User: A loop lysine of my target lies against an antibody's heavy chain, touching an alanine, a phenylalanine and a glutamate. The target is a winged helix-turn-helix domain-containing protein from Bacteroidales, possibly just one domain of it.

Target: MMDREVIGLNAGLVWNALNNSEEKLTLKGLKKVTKLKDKELYAAIGWLSREDKISIEEVEGGDLLIGLI

Starting antibody Fv: VH: QVQLVQSGAEVKKPGASVKVSCKASGYDITKYAIEWVRQAPRQGLEWMGEIFPKYGQSRLNQKFKDRVTMTRDTSTSTVYMELSSLRSEDTAVYYCARLPGEDDEDYWGQGTLVTVSS VL: DIVMTQTPLSLSVTPGQPASISCRSSQSLLDLSGVDYVYWYLHKPGQPPQLLIYEASNRASGVPDRFSGSGSGTDFTLKISRVEAEDVGVYYCMQDEQLPYTFGGGTKVEIK

Predicted complex (target, then binder):
């Protein structure tokens, strides 16, 4: 079950992946390093976005490029 | 070449704990999750959880949530799985593994037999 | 938890003949990105499990082309076009679409 606690933990995984990366990561890149699938990843990104922790940029092909603020 | 080497077999009494180690070589363990999977005698495979060694985050099968702890020591390239309050049904071979994400490779430890008996 | 139901429980195959193993999930394993998060493993006696197929239909590195995976959503199949002696073992499907990751119950393949 994906509840607030799980979403927060997944947000932590995403934040750590971004912090451990020399460059911004696409959604595809984040799935690879965090092991999160689409619905888990989107929820985690929403969590981080609400906390003003990440930048989100749309790139060619409709993917998103995510970085730390 | 990637290699995962586990600690040796253990015999335990019910109620005790066991801590299995998994030493990684041939890659940077901080870049990949490590999974723990077990198999009881005459049974199938069961996923227990995973650890992301860089910061020590883990995601656990809720079945084991209160009894399993996963830790790491990045200085020795080693991850650990500790299972507490052991029962006879915990008798199994325990594997550590680096399972595929978006790549086509998996790596498994040799397995660690844990026997829980009176 | 997503239940992965494998059939048959065992197969006894004449060498050189085909084999087919079915795996059904209790929920769709198809992600929004169009990927089915299903994997097939072979567990030979005395060895750890070995990946055969990832993401429903892709052969893992070093796996012979007699192995193929197919299916989408909830219904998946592993086929061995021509069973060889080295293919003996227990085959498992697995999903990592949703926690906890779950395996099918296994299909034992042996030579008759």

How do they meet?

Reply: That lysine is Lys35, and it forms a salt bridge with H:Glu35. H: and L: mark the heavy and light chains, target residues have no prefix, and numbering is sequential along each chain. CDR-H2 covers the helix bearing Leu13 and Asn16, while the light chain meets Lys37 and Asp38. All structures and binding effects here come from computation, not experiment.

User: What does L:tyrosine 37 to valine do?

Reply: It brings a large predicted loss. L:Tyr37, in CDR-L1, rests against Lys37, and the mutant cannot be placed reliably on the target. Valine is probably too short to replace the ring along the lysine's hydrocarbon stem.

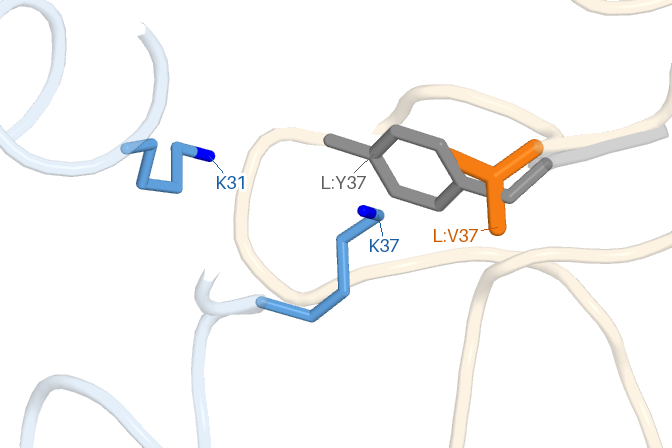
L:tyrosine 37 to valine, overlaid on the earlier pose near Lys31 and Lys37, with the old side chain gray, the new orange and target residues blue. Here and below, any dashes link polar atoms that lie close in one sampled model; a bond that most other predictions lack is treated as absent in the text.

User: And H:glutamate 102 to aspartate?

Reply: Predicted binding is about the same. In CDR-H3, glutamate touches Lys28; aspartate forms a salt bridge with it and also touches Lys32. Meanwhile L:Asp31 loses its hydrogen bond to the Asp38 backbone, perhaps offsetting this. The starting design remains the running best.

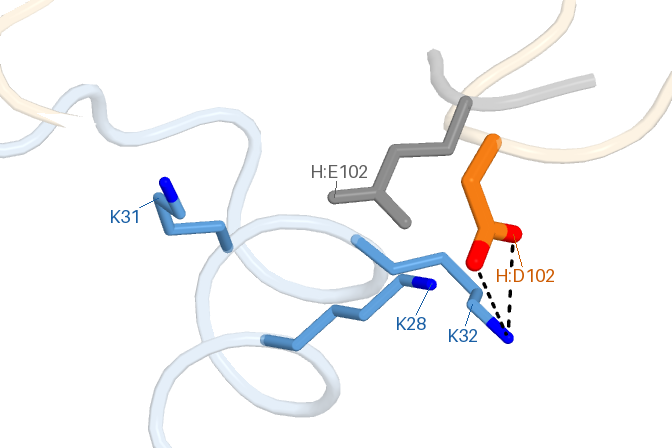
H:glutamate 102 to aspartate, with Lys28, Lys31 and Lys32.

User: What about L:aspartate 31 to tyrosine?

Reply: This mutant is far less likely to bind, by the model. L:Asp31, in CDR-L1, hydrogen-bonds to the backbone of Asp38 despite their like charges. Tyrosine leaves no dependable pose, possibly because its ring crowds that close approach.

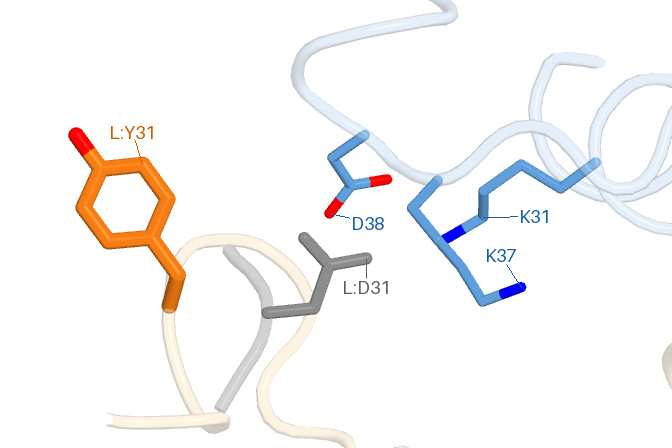
L:aspartate 31 to tyrosine, overlaid on the earlier pose near Lys31, Lys37 and Asp38.

User: How about H:tyrosine 55 to tryptophan with H:glutamine 57 to isoleucine?

Reply: The modelled interface improves, and this CDR-H2 double mutant becomes the running best. Tyrosine touches Asn16 and hydrogen-bonds to Asn19, whereas tryptophan spreads over Leu13, Asn16 and Ala17. Isoleucine keeps glutamine's contact with Leu13 but gives up its hydrogen bond to Asn16. Elsewhere, H:Arg59 reaches Leu9 and H:Glu102 leaves Lys28. Covering the helix's hydrophobic face seems to outweigh the lost hydrogen bonds, though neither mutation can be credited alone.

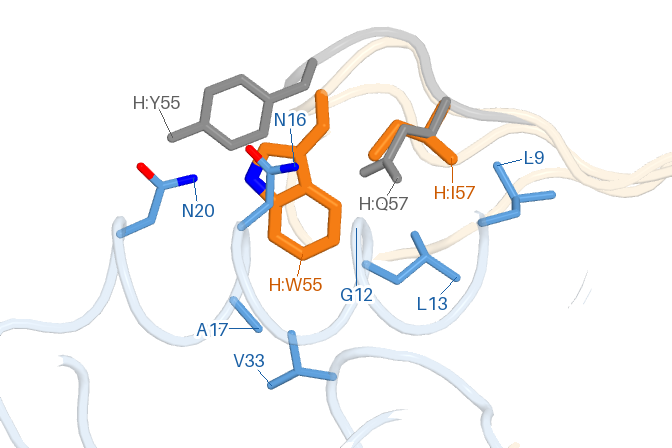
H:tyrosine 55 to tryptophan and H:glutamine 57 to isoleucine, with Leu9, Leu13, Asn16 and Ala17.

User: What does H:lysine 54 to glutamate do?

Reply: The mutant is predicted to bind more tightly and is carried forward. Lysine merely touches Asn20, while glutamate hydrogen-bonds to it. H:Trp55 now meets Asn20 too, and H:Glu50 meets Lys35. A shorter polar side chain without positive charge may suit this lysine-rich target better.

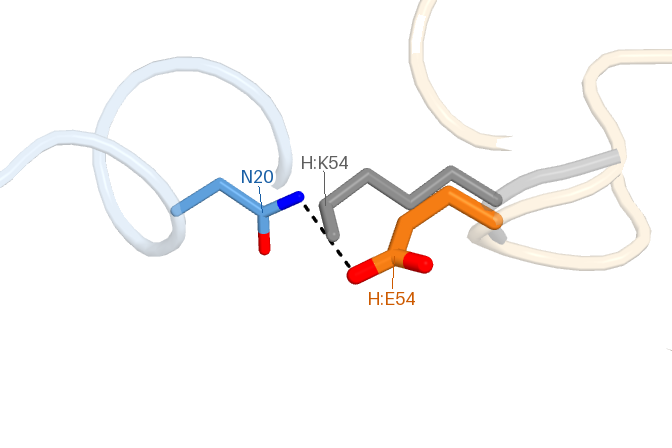
H:lysine 54 to glutamate, beside Asn20.

User: And H:tryptophan 55 to asparagine with H:arginine 59 to asparagine?

Reply: The modelled interface deteriorates sharply. In the running best, H:Trp55 covers the helix from Leu13 to Asn20, and H:Arg59 touches Leu9 and pairs with Glu40. No trustworthy pose emerges for the mutant. Small, neutral asparagines presumably replace neither the broad ring nor the charge, but the two effects cannot be separated.

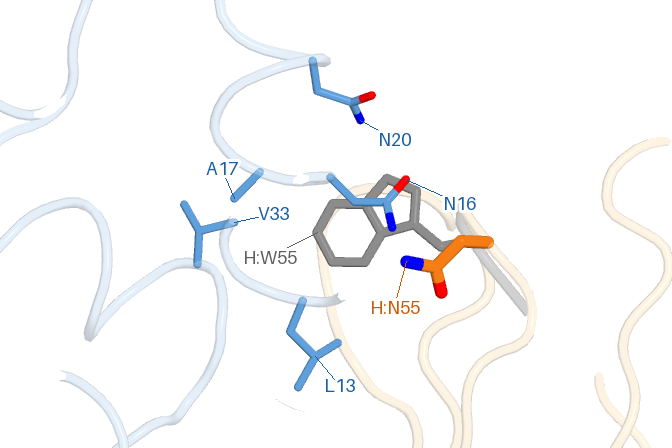
H:tryptophan 55 to asparagine, overlaid on the earlier pose near Leu13, Asn16, Ala17 and Asn20.

User: What about L:aspartate 96 to glutamate?

Reply: Predicted binding holds level, so aspartate stays. This CDR-L3 residue keeps its backbone hydrogen bond to Lys37, while its salt bridge moves from Lys37 to Lys35. That looks like an even trade between neighbouring lysines.

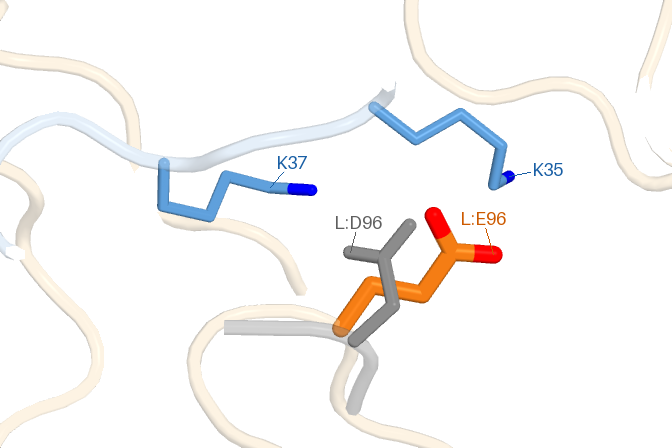
L:aspartate 96 to glutamate, with Lys35 and Lys37.

User: How does H:phenylalanine 52 to glutamine with H:arginine 59 to lysine fare?

Reply: By the model, it is much less likely to bind. H:Phe52, in CDR-H2, nestles among Leu13, Thr34 and Lys35, and H:Arg59 pairs with Glu40; the mutant's placement is too uncertain to read contacts from. Glutamine removes the aromatic surface, and lysine keeps the charge without arginine's flat, hydrogen-bonding head. Either could be responsible.

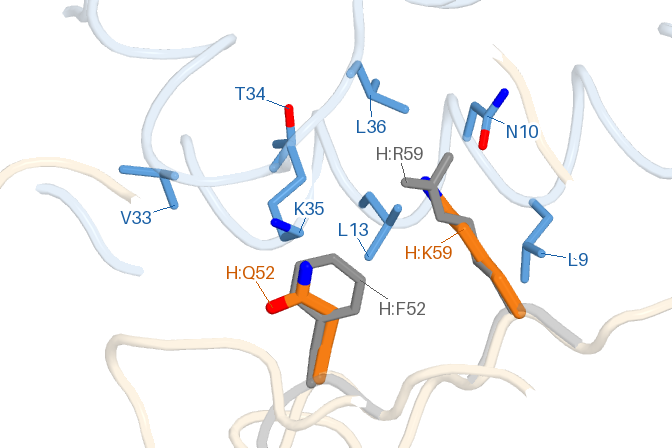
H:phenylalanine 52 to glutamine and H:arginine 59 to lysine, overlaid on the earlier pose near Leu9, Leu13, Thr34 and Lys35.

User: And L:leucine 99 to histidine?

Reply: That is a predicted loss. The CDR-L3 leucine only grazes Glu40, and histidine makes no lasting target contact. H:Arg59 gains a contact with Leu13, while H:Glu50 loses Lys35. These shifts do not clearly explain the result.

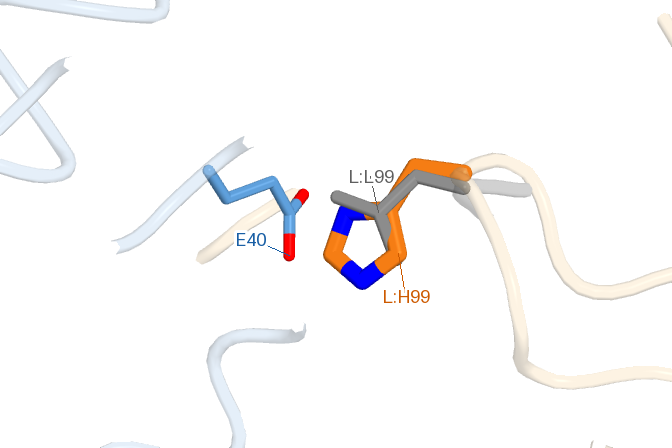
L:leucine 99 to histidine, near Glu40.

User: What does H:arginine 59 to tryptophan do?

Reply: It is predicted to bind far more weakly, with no reliable pose. Arginine offers both a contact with Leu9 and a salt bridge to Glu40. Tryptophan cannot supply the charge, and its rigid bulk may fit poorly.

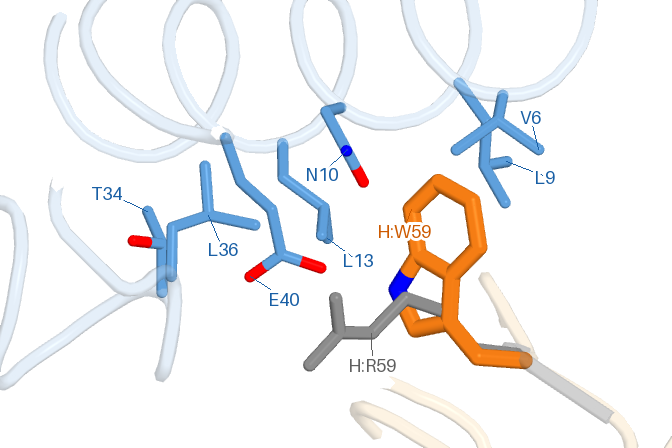
H:arginine 59 to tryptophan, overlaid on the earlier pose near Leu9, Leu13 and Glu40.

User: How about H:phenylalanine 52 to tryptophan with L:aspartate 31 to glutamate?

Reply: The modelled interface deteriorates. Both larger residues keep the old contacts, with tryptophan adding Val33 and glutamate adding Lys37, and H:Arg59 gains a hydrogen bond to Asn10. However, H:Ala33 and H:Glu50 lose Lys35, and H:Trp55 loses Asn20. Extra bulk may displace neighbours, though neither mutation is isolated.

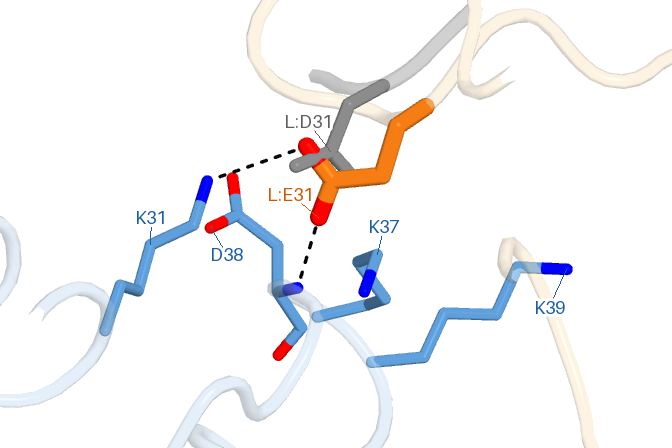
L:aspartate 31 to glutamate, with Lys31, Lys37, Asp38 and Lys39.

User: What about L:serine 33 to arginine?

Reply: Weaker binding is predicted. This CDR-L1 serine hydrogen-bonds to Lys31 and, through its backbone, to Asp38. Arginine loses both bonds and puts a positive charge near Lys31. L:Asp31 also loses its packing and hydrogen bond with Asp38, and H:Glu50 leaves Lys35, suggesting that repulsion and bulk unsettle the fit.

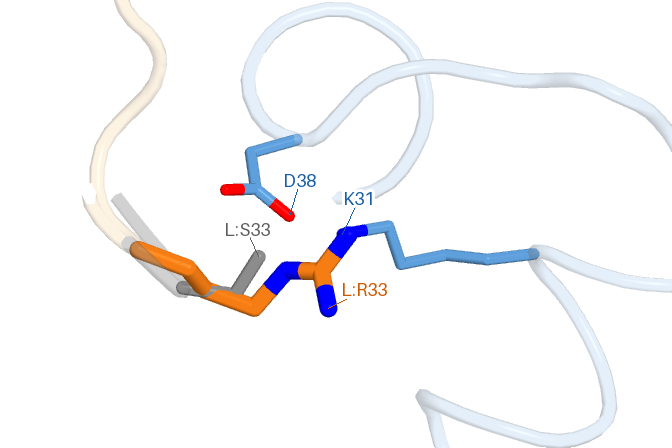
L:serine 33 to arginine, with Lys31 and Asp38.

User: And H:arginine 59 to valine?

Reply: The predicted loss is large. Valine cannot reproduce the salt bridge to Glu40, and the mutant finds no convincing pose. With tryptophan also faring poorly, hydrophobicity near Leu9 appears to be no substitute for arginine's reach and charge.

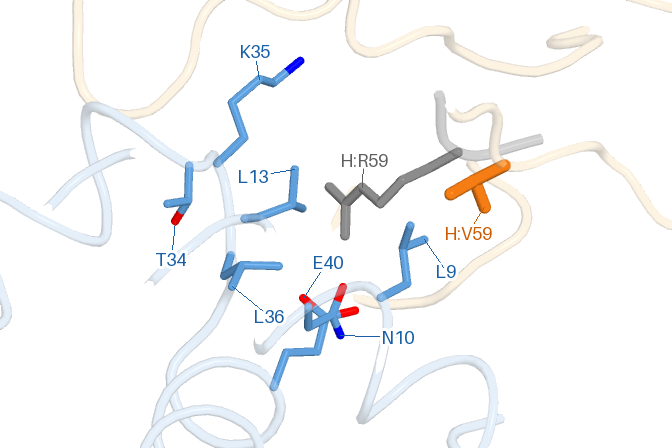
H:arginine 59 to valine, with Leu9, Leu13 and Glu40.

User: What does L:glutamate 97 to leucine do?

Reply: It gives a predicted gain and joins the running best. Glutamate, in CDR-L3, only brushes Lys37, whereas leucine settles against it, probably along the lysine's nonpolar stem. L:Ser33 also gains a hydrogen bond to Asp38, although L:Asp31 loses a salt bridge with Lys31.

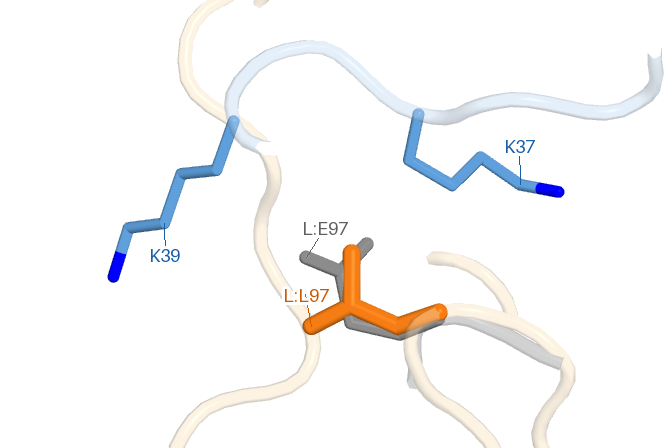
L:glutamate 97 to leucine, with Lys37 and Lys39.

User: How about H:phenylalanine 52 to tyrosine?

Reply: This mutant is less likely to bind, by the model. Tyrosine keeps Leu13 but trades packing against Thr34 and Lys35 for a hydrogen bond to the Thr34 backbone. Lys35 loses its contact with H:Ala33 and its salt bridge with H:Glu35, and H:Glu54 sits less closely against Asn20. The added hydroxyl seems to disturb the pocket around Lys35.

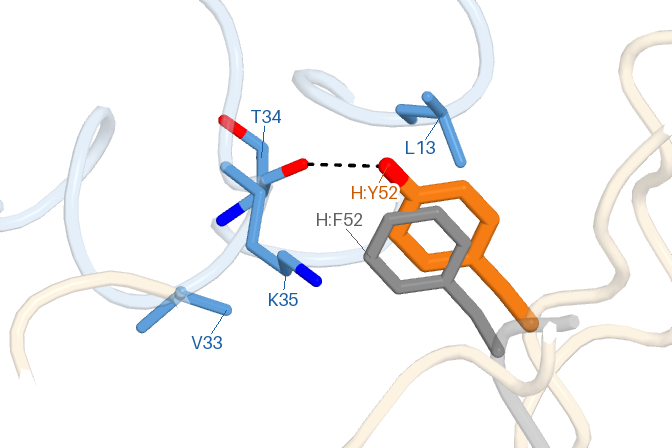
H:phenylalanine 52 to tyrosine, with Leu13, Val33, Thr34 and Lys35.

User: And H:glutamate 54 to glutamine?

Reply: Predicted binding is essentially unchanged, so glutamate stays. Glutamine still touches Asn20 without the hydrogen bond, and H:Trp55 loses a contact with Val33. The earlier gain here may therefore owe more to removing lysine than to adding a negative charge or a hydrogen bond.

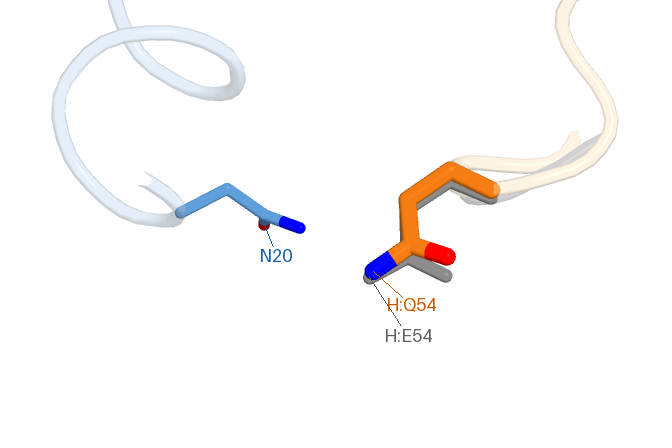
H:glutamate 54 to glutamine, beside Asn20.

User: Which design is best overall?

Reply: It combines H:tyrosine 55 to tryptophan, H:glutamine 57 to isoleucine, H:lysine 54 to glutamate and L:glutamate 97 to leucine. By the model, it is far more likely to bind than the start, and its interface is confidently predicted.

Final design: VH: QVQLVQSGAEVKKPGASVKVSCKASGYDITKYAIEWVRQAPRQGLEWMGEIFPEWGISRLNQKFKDRVTMTRDTSTSTVYMELSSLRSEDTAVYYCARLPGEDDEDYWGQGTLVTVSS VL: DIVMTQTPLSLSVTPGQPASISCRSSQSLLDLSGVDYVYWYLHKPGQPPQLLIYEASNRASGVPDRFSGSGSGTDFTLKISRVEAEDVGVYYCMQDLQLPYTFGGGTKVEIK

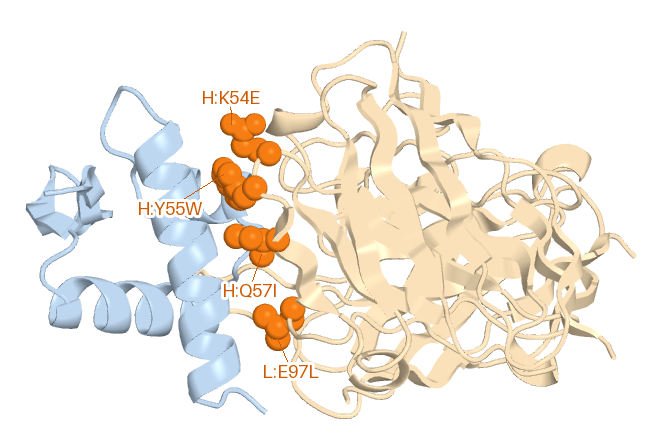
The whole final complex, with the target pale blue, the binder pale orange and side chains that differ from the start as orange spheres.

User: What does this target want from a binder?

Reply: The predictions favor hydrophobic cover for the helix around Leu13, supplied jointly by H:Trp55 and H:Ile57, with glutamate or glutamine at H:54 beside Asn20. They favor phenylalanine at H:52, enclosing Lys35 alongside H:Ala33 and the acidic H:Glu35, and arginine at H:59 to reach Glu40.

On the light chain, they favor L:Tyr37 and L:Leu97 against Lys37, either acidic residue at L:96, and the small, polar L:Asp31 and L:Ser33 beside Asp38. Leucine is preferred to histidine at L:99, for unclear reasons.

They disfavor replacing H:Arg59, shrinking L:Tyr37 to valine, enlarging H:Phe52, putting a bulky ring at L:31, or placing positive charge at H:54 or L:33. A new contact appears to be a poor bargain when it loosens the modelled hold on Lys35.